Mutating a nanobody against a Bacteroidota N-acetyltransferase

The starting design is a 121-residue nanobody directed at an N-acetyltransferase from Bacteroidota. All structures and binding effects here are computed, and none is measured. Residues are numbered sequentially along each chain, not by an antibody scheme.

Target sequence: MAKTSTPAPAELTELPLMDEKTTRQFVLKVGDQRARIEYDHQGDRIFLTRTDVPKQLADCDAHRVLTEKTLSHVEAQKLKLIPLCPKVKDFLRQNPAWQRLLLKGVQLR

Starting nanobody: QVQLQESGGGLVQAGGSLRLSCAASRSISSFFETNWYRQPPGMQRELVATITMIGLTDYADSVKGRFTISRDRARNTVYLQMNSLKPEDTGVYYCNANELVKDDDEVYQYWGQGTQVTVSS

Structure prediction before any mutation:
């Protein structure tokens, strides 16, 4: 993969998080690739249901940046988080400060 | 409020199969996550398999390819199909469900009583 199609971490951080409400997903568009987290929004609660990071983006920080931007958005919207996706659960285990967003009683296994 | 009843455990030879059932006392449509755990003799309880409300499944590495979690919403039952059983699969298997009641501020967690699985060599 050419270097221009695998951007440096600083370039990823500058990309906007897109909220595609029709398909219920947050998207980080990196060139012609889409890293995304599917959600279900119910009142003041949000379920993060599935993470899809294309193989073309596996060797860059796209997953971390997508997840951090998603969690920042959840916090900014004052939503309570219920993670169903294993990748988001793993991220929360590795970055425990973000667990402040969890709806009371949610357990990470 | 919800009772979970496991069944299907027993004694089986290595290489054999068992199917565990976890029957709920009411509809499972509000369970956003249902899990199977196991507790081997003298060890801590460990997660074996998960099924989410959208049908996403996940497994412990030790059981991938051998165990399958599934559900039947019409029967309010979650299953664990266990194939190619090994002596190290021996333990008490527990069903666990996590429910978000509409408009509630917290998750409710339910546990079954457990069913013994013994795999002899």
């Amino acid at each position: 993969m050419a270097k221009t199609s695998t951007p440096a971490p600083a370039e990823l951080t500058e990309l906007p998080l897109m909220d595609e409400k029709t398909t219920r997903q947050f998207v980080l568009k990196v060139g012609d690739q889409r890293a995304r987290i599917e959600y279900d929004h119910q009142g003041d609660r949000i379920f993060l249901t599935r993470t899809d990071v294309p193989k073309q983006l596996a060797d860059c920080d796209a997953h971390r940046v997508l997840t951090e931007k998603t969690l920042s958005h959840v916090e900014a919207q004052k939503l309570k988080l219920i993670p169903l996706c294993p990748k988001v659960k793993d991220f929360l285990r590795q970055n425990p400060a973000w667990q402040r967003l969890l709806l009371k009683g949610v357990q990470l296994r | 409020q919800v009772q979970l009843q496991e069944s299907g455990g027993g004694l089986v030879q290595a290489g054999g199969s068992l199917r565990l059932s976890c029957a709920a006392s009411r509809s499972i449509s509000s369970f956003f996550e249902t899990n199977w755990y196991r507790q081997p003799p003298g060890m801590q309880r460990e997660l074996v398999a998960t099924i989410t409300m959208i049908g996403l499944t996940d497994y412990a590495d030790s059981v991938k390819g051998r165990f399958t979690i599934s559900r039947d919403r019409a029967r309010n039952t979650v299953y664990l199909q266990m194939n190619s059983l090994k002596p190290e699969d021996t333990g008490v298997y527990y069903c666990n469900a996590n429910e978000l009641v509409k408009d509630d501020d917290e998750v409710y967690q339910y546990w079954g009583q457990g069913t013994q699985v013994t795999v002899s060599s």

The nanobody sits against the target's strands and nearby loops. Its F32 in CDR1 and T52, M53 and I54 in CDR2 cover a largely nonpolar patch formed by target F47, T49, I82 and L84. Binder L56 and D58 rest on target P86, and binder E33 pairs with target K89. CDR3 reaches target R45 and K80 and follows the target loop from K104 to V106, while framework L47 lies against target R109.

Mutant 1. The mutation is F to K at position 32, where the CDR1 ring packs against target F47, I82 and L84. Predicted affinity falls sharply. No reliable pose emerges, probably because lysine removes a broad nonpolar surface and brings a charge among side chains that cannot compensate it. The starting design remains the running best.

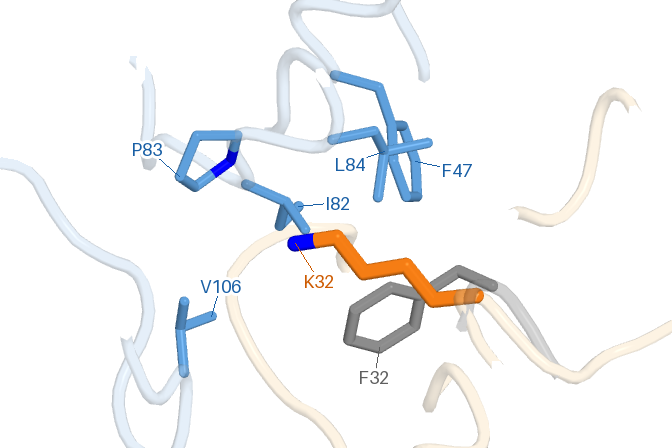
F to K at 32, laid onto the earlier pose near target F47, I82 and L84, with the old side chain gray, the new one orange and target residues blue. Each close-up shows one of several predicted models, with close polar atoms joined by dashes; the description keeps to bonds found in a majority of the models.

Mutant 2. CDR2 takes two mutations, M to F at position 53 and L to R at position 56. The methionine lies on target F47 and L84, and the leucine on target P86. This mutant is superior by the score and becomes the running best. F53 keeps the methionine's partners and adds target D40, while R56 packs against target R50, despite their like charges, and hydrogen-bonds to the backbone of target T49. A flat ring may cover the patch better than a flexible chain, but either mutation could account for the gain.

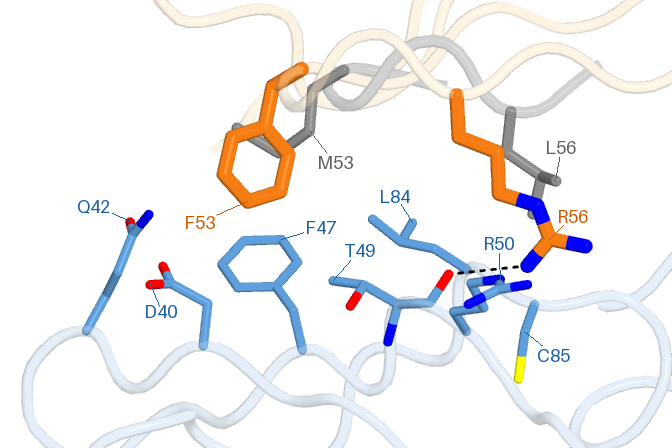
M to F at 53 and L to R at 56, with target D40, F47, T49, R50 and L84.

Mutant 3. In CDR3, D becomes G at position 104, a residue that makes a backbone hydrogen bond to target R45. Predicted affinity is essentially unchanged, so the aspartate stays. Glycine preserves the bond, which suggests that the side chain matters little to it. Binder L100 loses contact with target F47.

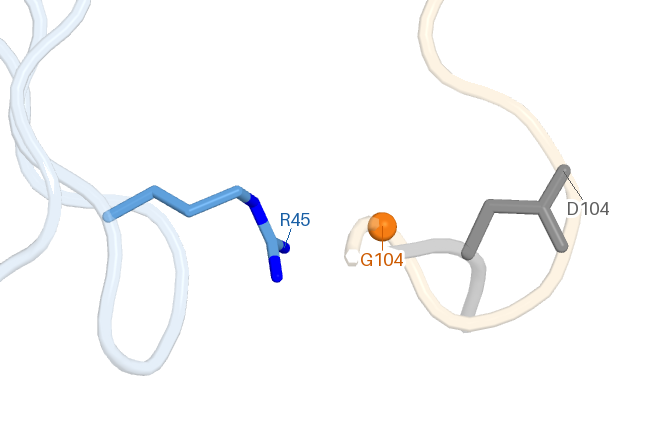
D to G at 104, beside target R45.

Mutant 4. Next comes D to E at position 105, lengthening the CDR3 acid that forms a salt bridge with target K80. By the score it is about level with the running best, and it is not kept. The glutamate gives up that bridge and only grazes target L103 and K104, while binder D104 now packs and pairs with target R45. One charge pair may simply be replacing another.

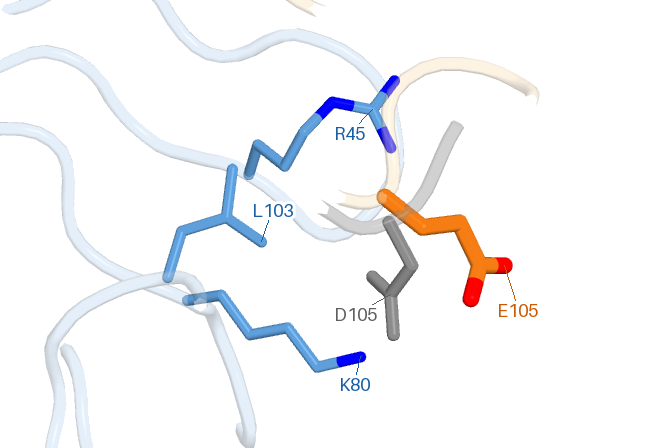
D to E at 105, with target R45, K80 and L103.

Mutant 5. T to Y at position 52 is combined with D to S at position 105. The CDR2 threonine touches target L84, and the aspartate pairs with target K80. The result is far inferior by the score and is set aside. The complex cannot be modelled with confidence. Tyrosine may be too large for the threonine's space, though the serine also removes a charge and the effects cannot be separated.

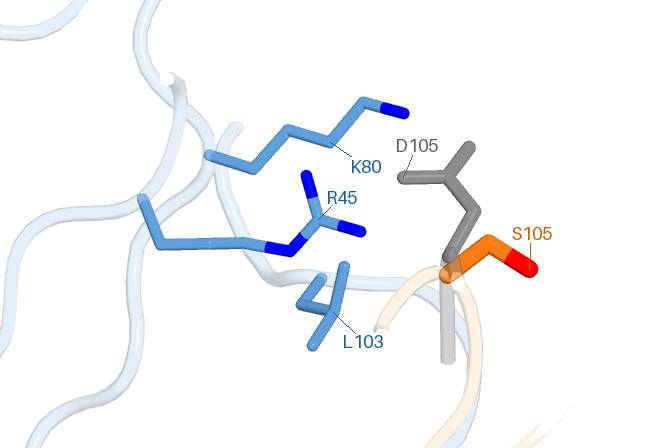
D to S at 105, with target R45, K80 and L103.

Mutant 6. V to I at position 107 adds one carbon to a CDR3 residue that packs on target G105 and V106 and shares a backbone hydrogen bond with target K104. Predicted affinity drops steeply, and valine is retained. Yet isoleucine keeps those contacts and reaches target I82 and L103, while binder R56 gains a salt bridge to target E38. The contacts do not explain the loss, a reminder that touching more of the target need not improve a design.

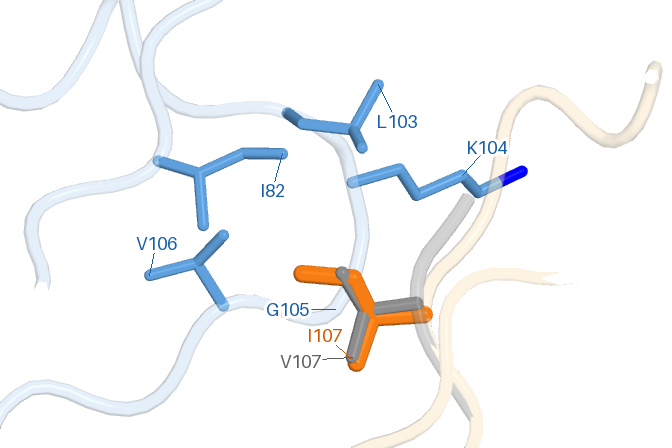
V to I at 107, with target I82 and L103 through V106.

Mutant 7. The mutation is F to L at position 53, replacing the ring that rests on target D40, F47 and L84. A large fall in predicted affinity leaves mutant 2 as the running best. No dependable pose is found. Leucine is hydrophobic too, but its shorter, branched shape probably cannot span the same surface.

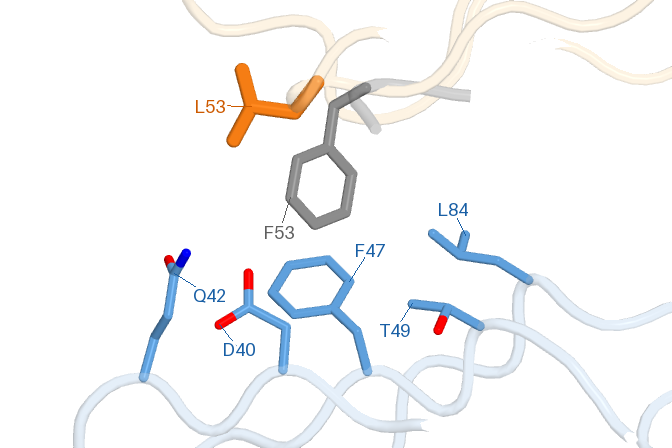
F to L at 53, with target D40, Q42, F47, T49 and L84.

Mutant 8. Two CDR3 acids change together, D to W at position 105 and E to W at position 106. They form salt bridges with target K80 and K104 respectively, and E106 also packs along its lysine. The mutant is much inferior by the score and is discarded. Its placement on the target is uncertain. Adjacent bulky rings could disturb the loop, and removing both acids could cost attraction to this lysine-bearing region.

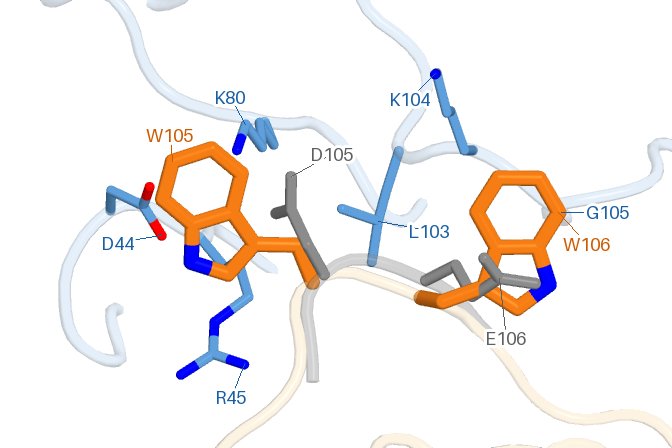
D to W at 105 and E to W at 106, near target R45, K80, L103 and K104.

Mutant 9. E to D at position 33 shortens the CDR1 side chain that forms a salt bridge with the helix residue K89 of the target. Predicted affinity falls a long way, so glutamate stays. The model yields no trustworthy pose. Since the charge is the same, reach is a likely explanation: aspartate may stop short of the lysine.

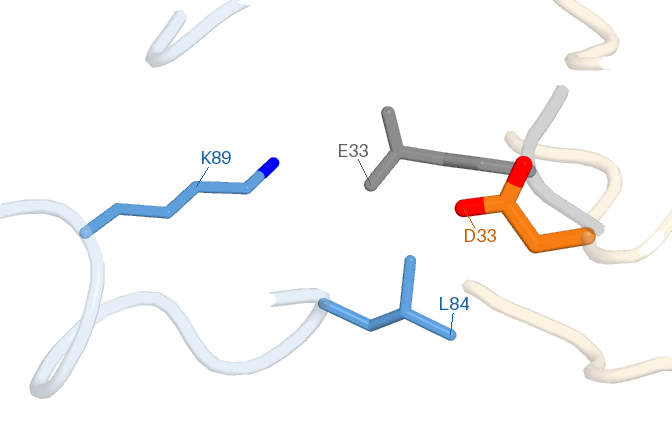
E to D at 33, with target L84 and K89.

Mutant 10. T to I at position 52 alters the CDR2 residue lying against target L84. Predicted affinity rises, and this becomes the running best, carrying I52, F53 and R56. Isoleucine holds on to target L84 and adds target T49, which binder F53 now touches as well. It keeps threonine's branching near the backbone while trading the hydroxyl for more hydrocarbon, which plausibly fills the nonpolar patch more snugly.

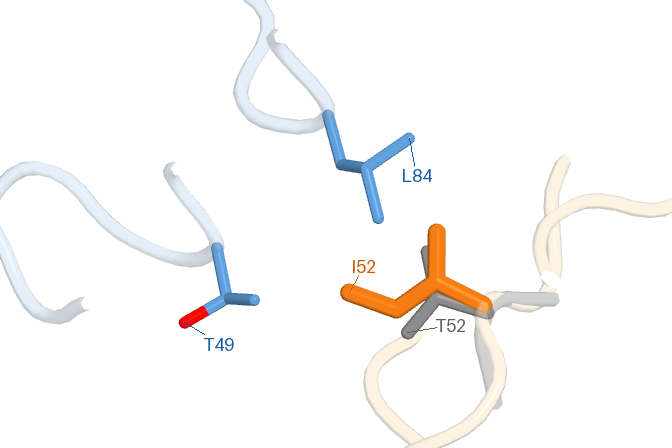
T to I at 52, with target T49 and L84.

Mutant 11. F to R at position 53 comes with Q to L at position 109. The ring now covers target D40, F47, T49 and L84, whereas the CDR3 glutamine only brushes target Q107. By the score this pair is far inferior, and neither mutation is kept. L109 does pack on target Q107, but R53 merely skims target Q42 and F47, and binder D58 leaves target P86. Lost ring packing is the likelier cause, although the pair does not isolate it.

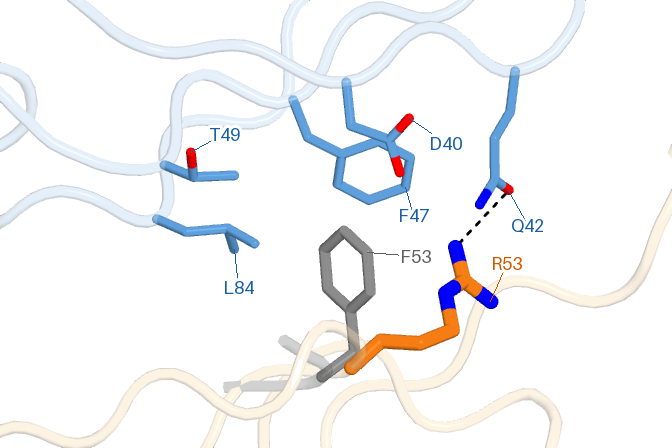
F to R at 53, with target D40, Q42, F47, T49 and L84.

Mutant 12. Here F becomes I at position 53, again replacing the ring on target D40, F47, T49 and L84. There is a steep decline in predicted affinity, and phenylalanine stays. I53 makes no lasting contact with the target, and binder L100 loses its contact with target L103. The side chain that suits position 52 seems too short one residue along.

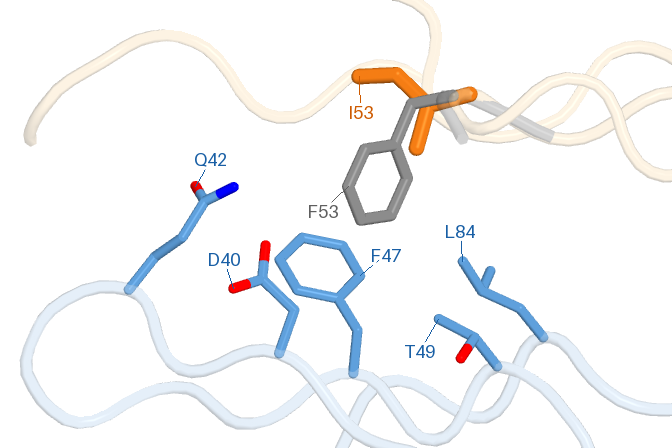
F to I at 53, with target D40, Q42, F47, T49 and L84.

Mutant 13. F to L at position 53 returns, now with I52 beside it and target T49 among the ring's partners. It is far inferior to the running best by the score and is dropped. L53 fails to settle against the target, binder I54 loses target T49, and binder L100 loses target L103. The ring may therefore help to seat other residues, a role that leucine does not appear to fill.

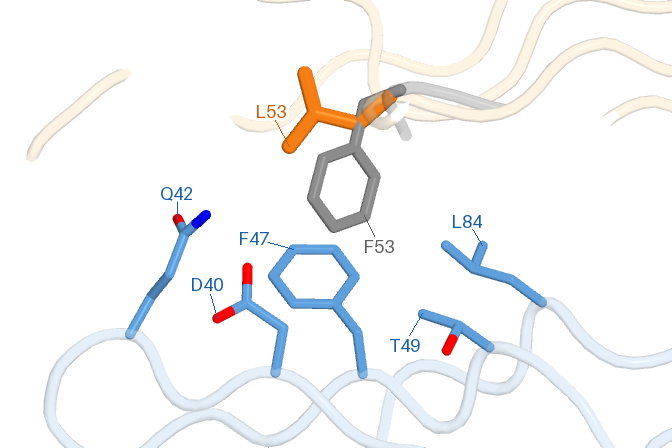
F to L at 53, shown with target D40, Q42, F47, T49 and L84.

Mutant 14. CDR3 receives L to Y at position 100 and V to F at position 107. The leucine packs on target R45, F47 and L103, and the valine sits on target G105 and V106, with its backbone bonded to target K104. Predicted affinity falls heavily, and both original residues remain. No convincing pose results. Either ring might crowd the site, and the earlier isoleucine result fits the idea that position 107 tolerates little extra bulk.

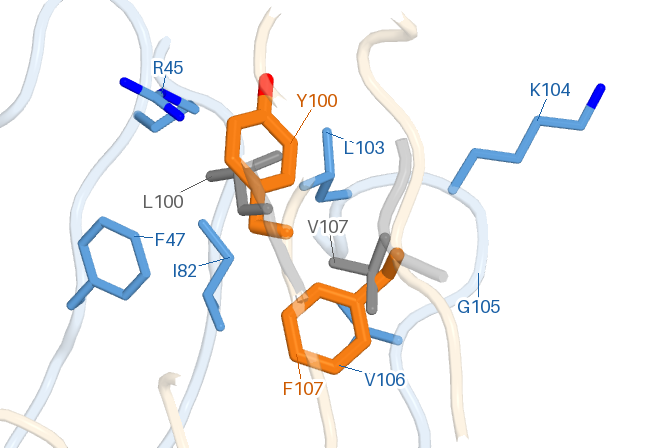
L to Y at 100 and V to F at 107, with target R45, F47, I82 and L103 through V106.

Mutant 15. D to G at position 104, the residue whose backbone bonds to target R45, is now made in the design containing I52. This time predicted affinity rises, giving a new running best. The backbone bond persists, but binder R56 loses its hydrogen bond to target T49, binder L100 leaves target L103, and binder K102 approaches the like-charged target K104. These shifts do not explain the gain. Glycine may ease the loop's conformation, but given its neutral result in mutant 3, any benefit seems to depend on context.

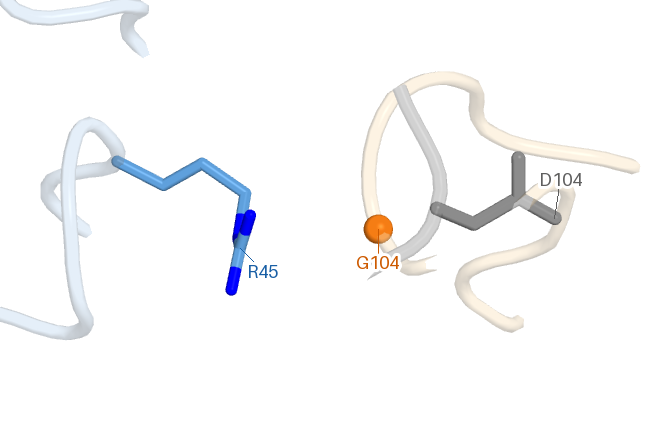
D to G at 104, shown with target R45.

Mutant 16. F to V at position 53 is paired with E to F at position 106. The old ring covers target D40, F47, T49 and L84, and the glutamate packs on target K104. The mutant proves far inferior by the score, so the running best stands. F106 touches target K104 and G105, binder R56 regains its bond to target T49, and binder K102 moves away from target K104. V53, however, has no stable contact. That probably dominates, as with leucine and isoleucine, though F106 is not tested alone.

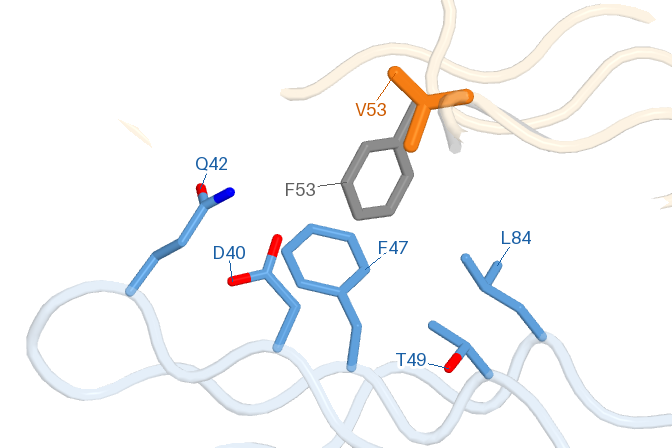
F to V at 53, with target D40, Q42, F47, T49 and L84.

The best design overall is mutant 15, which carries T to I at position 52, M to F at 53, L to R at 56 and D to G at 104. It is far superior to the starting design by the score, and its interface is modelled with confidence.

Final nanobody: QVQLQESGGGLVQAGGSLRLSCAASRSISSFFETNWYRQPPGMQRELVATIIFIGRTDYADSVKGRFTISRDRARNTVYLQMNSLKPEDTGVYYCNANELVKDGDEVYQYWGQGTQVTVSS

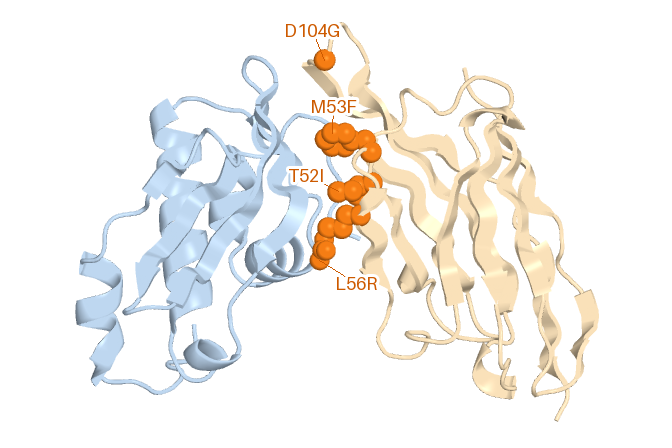
The whole final complex, with the target pale blue, the binder pale orange and the side chains that differ from the start as orange spheres.

Against this target, the predictions favor close nonpolar packing over target F47, T49, I82 and L84. The binder supplies it with phenylalanine at 32 and 53 and isoleucine at 52, supported by I54. They also favor the full length of glutamate at binder position 33, which reaches target K89. Arginine at 56 is accommodated beside target R50, though its own contribution is unknown.

In CDR3, the predictions favor valine at 107, bonded through its backbone to the target loop, and glycine at 104 in the final context, where the backbone is enough to engage target R45. Position 105 accepts either acid, and its bridge to target K80 appears dispensable. The changes to avoid are lysine at 32, a shorter acid at 33, branched aliphatic residues at 53 and extra bulk at 107. Arginine at 53 and aromatic rings at 52, 100, 105 and 106 also fare poorly in the predictions, but only in paired mutations, so the case against each is weaker.